# Side-chain swaps in a minibinder for a ketosteroid isomerase-like protein

Our target was a ketosteroid isomerase-like protein from Pseudomonadota: MTTLTMDVLNKIIDAFNAHDVDTLVDSFAEDGEFLLAAGPDIWGTRLKGKAAIREALTKRFATTPDIQWTEGKNWIIGDKALSEWRVTATQPNGDKLDLRGCDLWEFRGDKIVKKDTYYKQIVK

Our starting design was this 64-residue minibinder: SVKLARPIFEKYLALYQREKGLPLPLTEKELRDAGEEFIKLFAEYFSEDEMKKAIEEVIKELLQ

This is the structural model for those sequences.
């Protein structure tokens, strides 16, 4: 019934910036996947299903309590979306995260089936 | 370090309270239950000893 709209996507992005784990988990389909930017595989770390996603989001917001996504620009094409943004955070060791990145999204209705995250790599 | 673990545990407590729907203030039992879950979830970031010390410091302050 409900389709992917900019309001749906903006609600999810607002929930990320509010660290609203409950709203974020609800935004995923039951079989939804969250692919983290880093991990042991070519796709990073693959989180399958709401329980794994809840655990990972809880850890992220606790370890980086000031994490924010700003300067966002979003596109929707049918049931797919692209987000680009700037992410900032203070990591547990005190180091600063400040880089641009993007998400490739796939939806089923208004629920996330896949959120595939990429970060720019800063090389000194 | 215990210094870094403390604020992380405090943020975790806020997320824990919201998820469980628990009224504030949290009881000692609820605080210690959250601490046990914290130790399981954050083992990749801190040693168990660091986490236990941070948990005790925060709990003492909240129960003072």
């Amino acid at each position: 019934m409900t389709t992917l709209t900019m309001d749906v996507l903006n609600k999810i992005i607002d929930a990320f910036n509010a660290h609203d784990v409950d709203t974020l988990v609800d935004s995923f389909a039951e079989d939804g996947e969250f692919l983290l930017a880093a991990g042991p595989d070519i796709w990073g770390t693959r989180l399958k299903g709401k329980a794994a996603i809840r655990e990972a989001l809880t850890k992220r917001f606790a370890t980086t309590p000031d994490i924010q996504w700003t300067e966002g620009k979003n596109w929707i094409i049918g049931d797919k979306a692209l987000s680009e943004w700037r992410v900032t955070a203070t990591q547990p060791n005190g180091d600063k995260l400040d880089l641009r990145g993007c998400d490739l999204w796939e939806f089923r209705g208004d629920k996330i089936v896949k959120k595939d995250t990429y970060y720019k790599q800063i090389v000194k | 370090s215990v210094k870094l673990a403390r604020p992380i545990f405090e943020k975790y407590l806020a997320l824990y309270q919201r998820e469980k729907g628990l009224p504030l203030p949290l009881t000692e039992k609820e605080l210690r239950d959250a601490g046990e879950e914290f130790i399981k979830l954050f083992a990749e970031y801190f040693s168990e000893d660091e986490m236990k010390k941070a948990i005790e410091e925060v709990i003492k302050e909240l129960l003072q």

Let's get our bearings. The site on the target was mostly helical, taking in A18, D22, R54, E55, T58, K59, F61, A62 and T63, with H19, P65 and P92 in loops. All the structures and binding outcomes here came from computation, and none was measured.

Each mutant carried one swap in the binder and was compared with the baseline, meaning the best design so far. The starting design, our first baseline, could not be placed reliably on the target.

## 1. L4P

We began in the binder's first helix, where L4, with no reliable contacts yet, became proline. This mutant ranked lower, so the baseline stayed. Its placement was also uncertain, leaving no contacts to explain the result, though proline lacks a backbone NH and may have disturbed the helix.

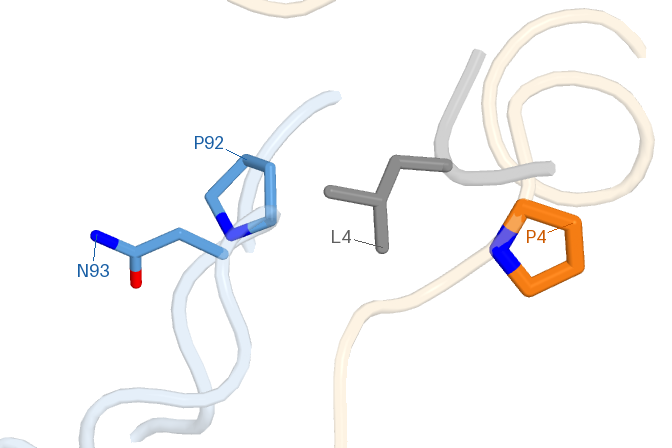
L4P near target P92 and N93, with the old side chain in gray, the new one in orange and target residues in blue. Here and below, any dashes link polar atoms that lie close in one sampled model; the text follows the consensus of the predictions, so the two can differ.

## 2. L15V

Further along that helix, binder L15, also without assignable partners, was shortened to valine. Predicted affinity was lower, and the swap was dropped. The pose remained unresolved, so we can only speculate that valine, which branches right beside the backbone, suited the helix less well.

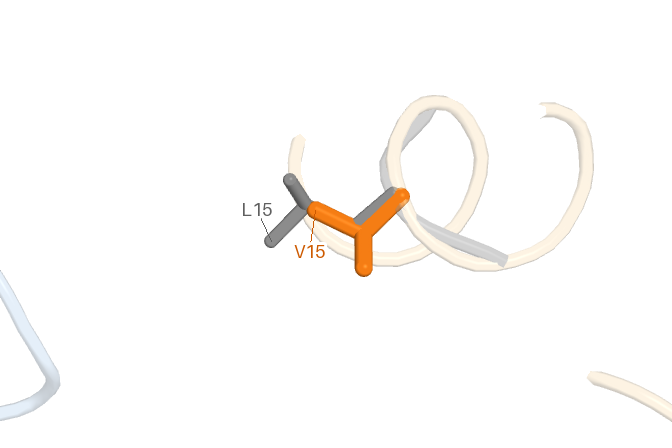
L15V in close-up, with the old binder superimposed on the new pose.

## 3. L15Y

The same leucine, its contacts still unknown, became a large aromatic tyrosine. The ranking was essentially unchanged, and the baseline kept leucine. With neither design settled on the target, this told us little about whether a ring would fit the interface.

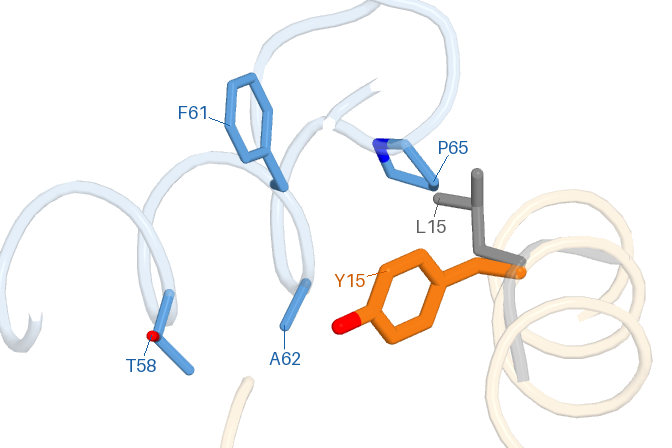
L15Y with target T58, F61, A62 and P65, the old binder superimposed on the new pose.

## 4. K11N

Next, binder K11, another first-helix residue with no dependable contacts, became asparagine. The modelled interface improved, and this mutant became the baseline.

Now we had a pose to read. N11 hydrogen-bonded to the backbone of target A62 and rested against A62 and P65. A short, neutral amide probably suited this spot because it could satisfy a backbone group without bringing a long, charged chain up to nonpolar neighbours.

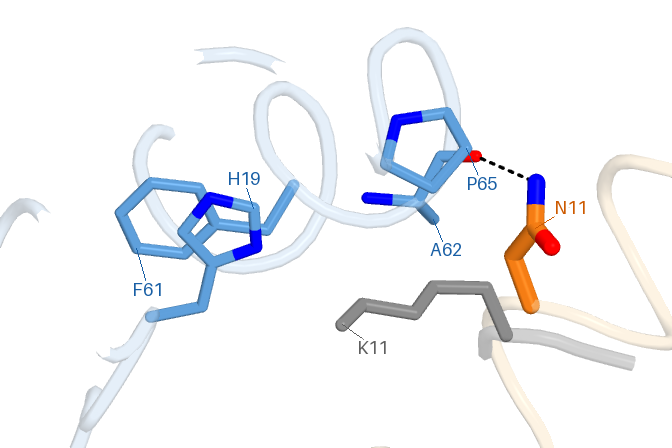
K11N among target H19, F61, A62 and P65.

## 5. L15T

In the new baseline, binder L15 lay against target F61 and A62, and here it became threonine. The mutant ranked far lower and was set aside. It no longer had a well-defined pose. Threonine is shorter, more polar and less comfortable in a helix, so it likely covered that hydrophobic patch poorly.

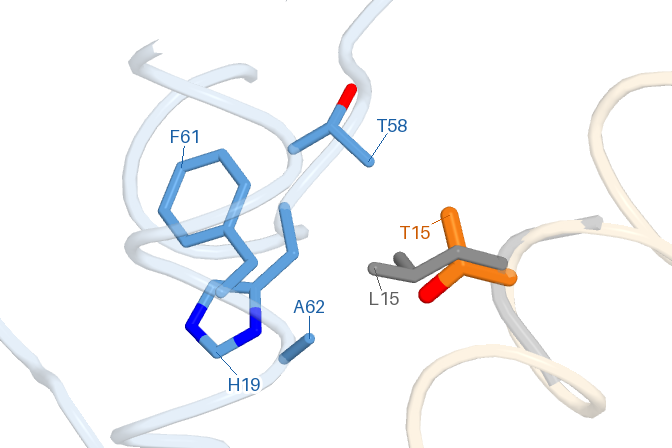
L15T with target H19, T58, F61 and A62, the mutant overlaid on the earlier pose.

## 6. I8M

Binder I8, which touched target A62, T63 and P92 from the first helix, was swapped for methionine. The modelled interface deteriorated sharply, so isoleucine stayed. The binder's placement became uncertain. Both residues are hydrophobic, which suggests that isoleucine's compact shape offered something the long, flexible methionine did not.

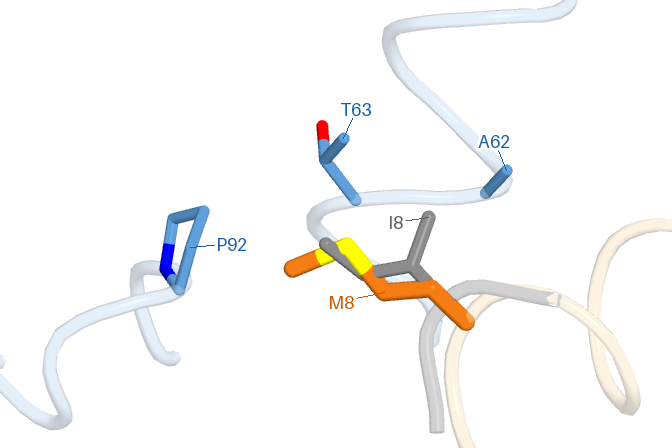
I8M beside target A62, T63 and P92.

## 7. E19V

Binder E19, in the first helix, had mixed company: a salt bridge with target R54, and the like charge of target D22 close by. It became valine. This mutant underperformed in silico and was not kept.

No reliable pose emerged. Valine would have removed both the repulsion and the salt bridge, and presumably offered these charged neighbours nothing in return.

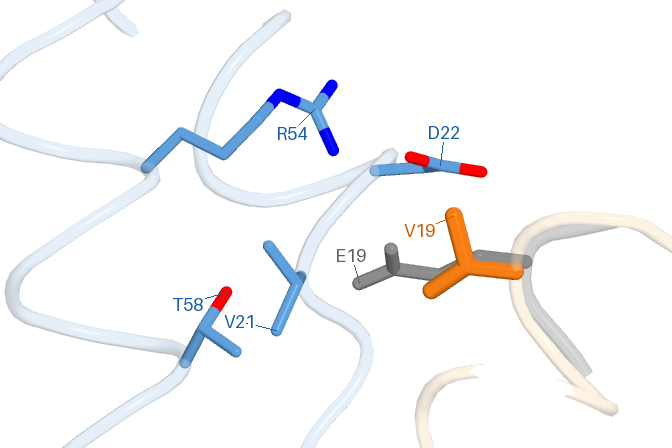
E19V with target V21, D22, R54 and T58.

## 8. R18L

Next door, binder R18 hydrogen-bonded to the backbone of target A18 and H19, and leucine took its place. The swap was predicted to be very harmful, and the baseline held. The mutant had no settled position on the target. Leucine's side chain cannot donate hydrogen bonds, so a polar anchor was probably lost.

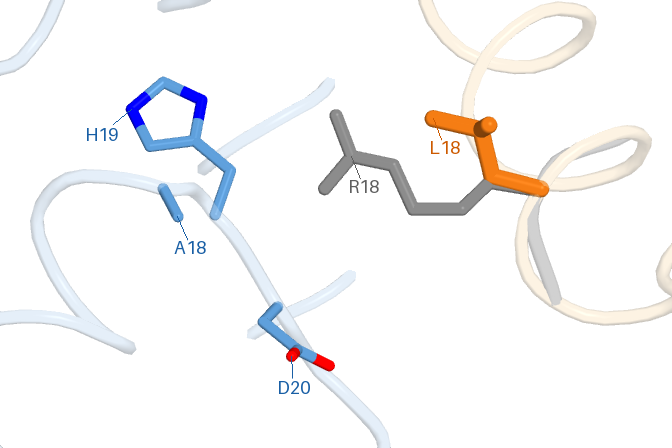
R18L near target A18, H19 and D20, the mutant overlaid on the earlier pose.

## 9. E19S

We returned to binder E19, still paired with target R54 and close to D22, and this time it became serine. Predicted affinity was much higher, making K11N/E19S the baseline.

S19 only grazed D22, and so slight a contact hardly explains the gain. Relief of charge repulsion may have helped, but remember that valine removed the charge too. The likelier reading is that this position favored a residue that was small and polar as well as neutral.

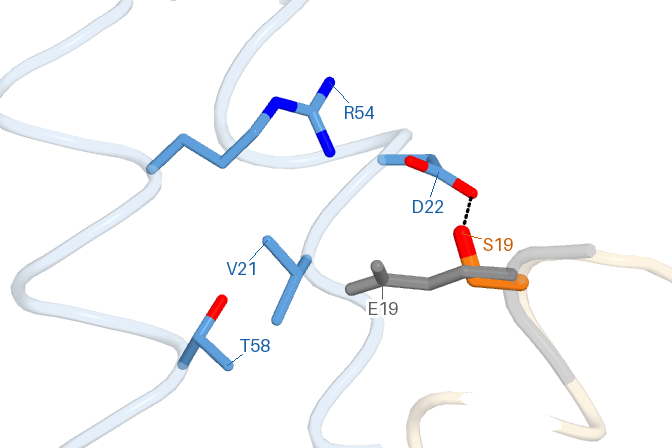
E19S with target V21, D22, R54 and T58.

## 10. F42H

Over in the binder's second helix, F42 leaned on target K59 and A62, and it became histidine. The mutant fell far lower in the ranking and was discarded. Its pose could not be trusted. Histidine's smaller, more polar ring was probably a poor match for the alanine methyl group and the hydrocarbon stem of the lysine.

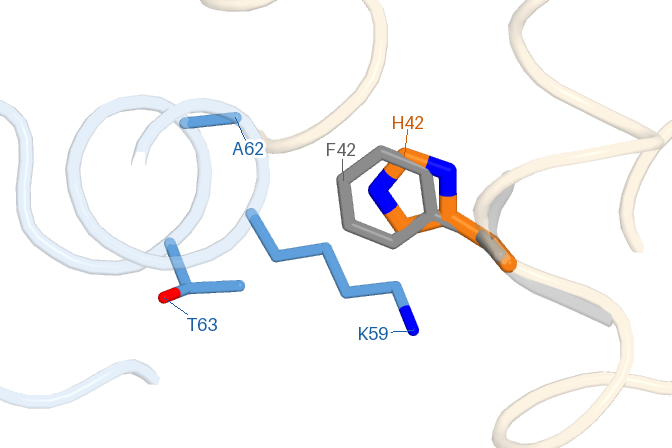
F42H with target K59, A62 and T63, the mutant overlaid on the earlier pose.

## 11. L15T

Threonine replaced binder L15 again, now in the S19 background, where the leucine contacted target T58, F61 and A62. Predicted affinity was much lower, and leucine remained. Once more the defined pose disappeared, suggesting that the gain at position 19 could not make up for lost hydrophobic packing.

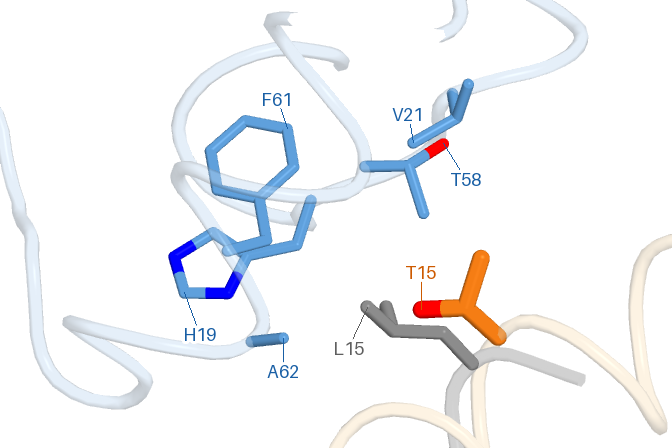
L15T among target H19, V21, T58, F61 and A62.

## 12. E44L

Binder E44, in the second helix, formed a salt bridge with target K59. With leucine in its place, the modelled interface deteriorated badly, and the baseline stood. L44 found no lasting partner on the target, so losing the charge pair was the likely cost.

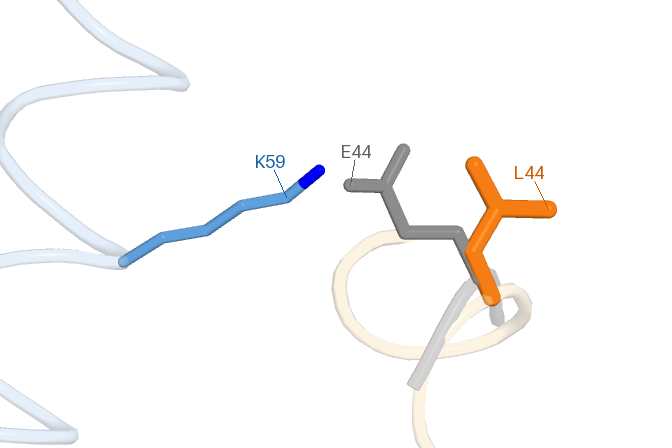
E44L alongside target K59.

## 13. I8L

Binder I8, at this stage touching target A62 and T63, became its isomer leucine. The mutant ranked lower and was not carried forward.

L8 touched those same residues, so the contacts alone did not account for the drop. Taken together with methionine, the result hinted that isoleucine's particular branching fitted this surface better.

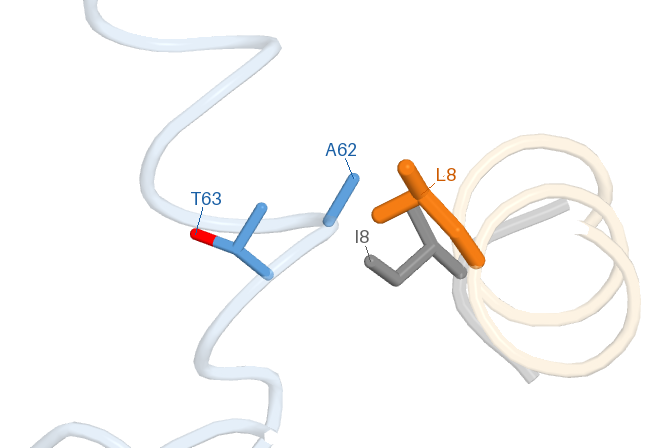
I8L beside target A62 and T63.

## 14. F42I

Binder F42, still resting on target K59 and A62, was exchanged for isoleucine. This mutant underperformed by a wide margin in silico, so phenylalanine stayed.

I42 met target T63 instead of the former partners. Histidine had kept a ring and isoleucine had kept the hydrophobicity, so the position seemed to need both together.

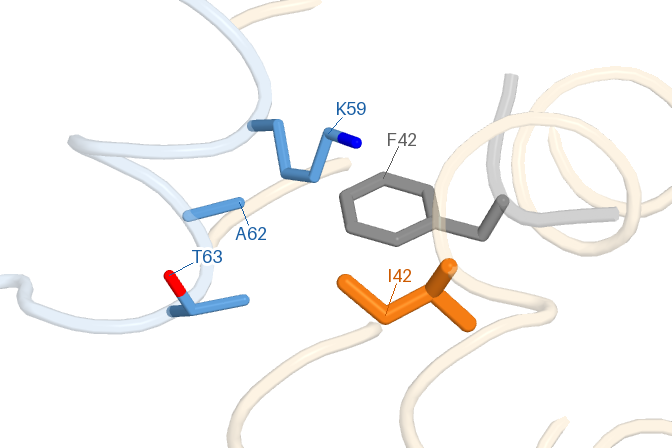
F42I with target K59, A62 and T63.

## 15. E44D

Binder E44, the salt-bridge partner of target K59, was shortened by one carbon to aspartate. The swap was predicted to be helpful, and it joined K11N/E19S in the baseline.

D44 kept the bridge to K59, consistent with leucine's lesson that the charge mattered. The unchanged pairing did not explain the gain, although a shorter side chain may give up less freedom in forming it.

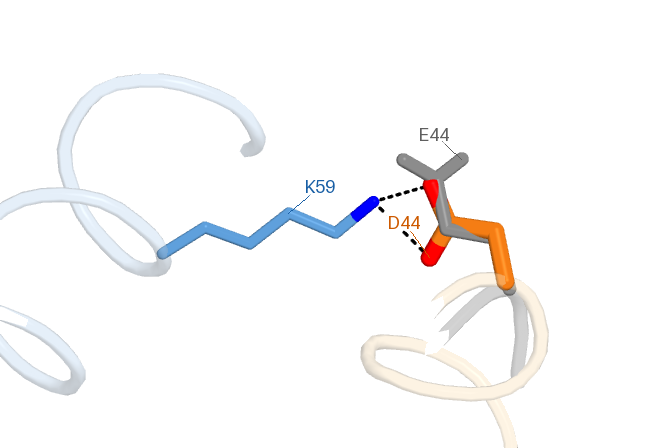
E44D alongside target K59.

## 16. S19R

In this baseline, binder S19 made a hydrogen bond to target D22, and it was swapped for arginine. Predicted affinity was lower, and serine was retained.

R19 sat close to the like charge of target R54. So glutamate had met one like charge here and arginine the other, suggesting that this mixed patch was awkward for a long side chain of either sign.

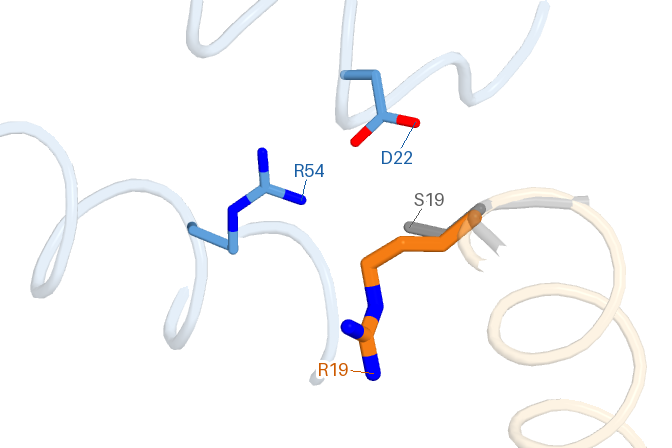
S19R with target D22 and R54.

## What the predictions favor

The best design overall was K11N/E19S/E44D, which ranked far higher than the start and had a confidently predicted interface: SVKLARPIFENYLALYQRSKGLPLPLTEKELRDAGEEFIKLFADYFSEDEMKKAIEEVIKELLQ

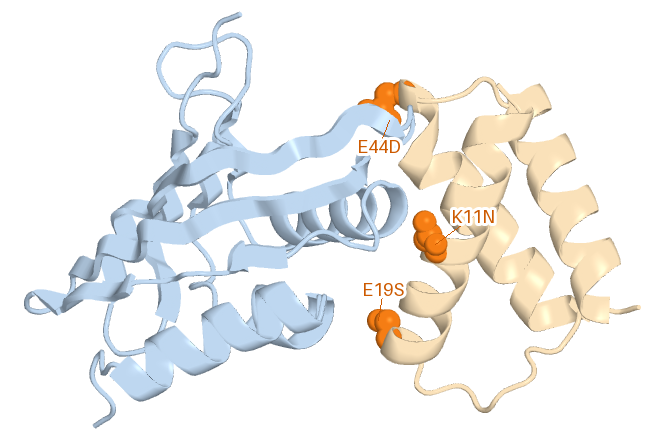
The whole final complex, with the target in pale blue, the binder in pale orange and side chains that differ from the start as orange spheres.

So what does this target want? On the binder's first helix, the predictions favor well-shaped hydrophobic residues: isoleucine at 8 against target A62 and T63, and leucine at 15 against T58, F61 and A62. Between them, they favor asparagine at 11, bonding to the backbone of target A62. Binder L4 and Y12 added packing on target P92 and T58, respectively. At 19, they favor a small, neutral, polar serine beside target D22. Binder R18 also looks worth keeping, although its earlier hydrogen bonds were not among the final contacts.

On the second helix, the predictions favor surrounding target K59, with phenylalanine at 42 and an acid at 44, preferably aspartate. Binder L41 and Y45 also lay against K59, with L41 adding a backbone hydrogen bond to it and reaching target E55 and T58, but neither position was varied.

Finally, the predictions argue against proline at 4, methionine or leucine at 8, short branched residues at 15, valine or long charged residues at 19, histidine or isoleucine at 42, and leucine in place of the charged residues at 18 and 44.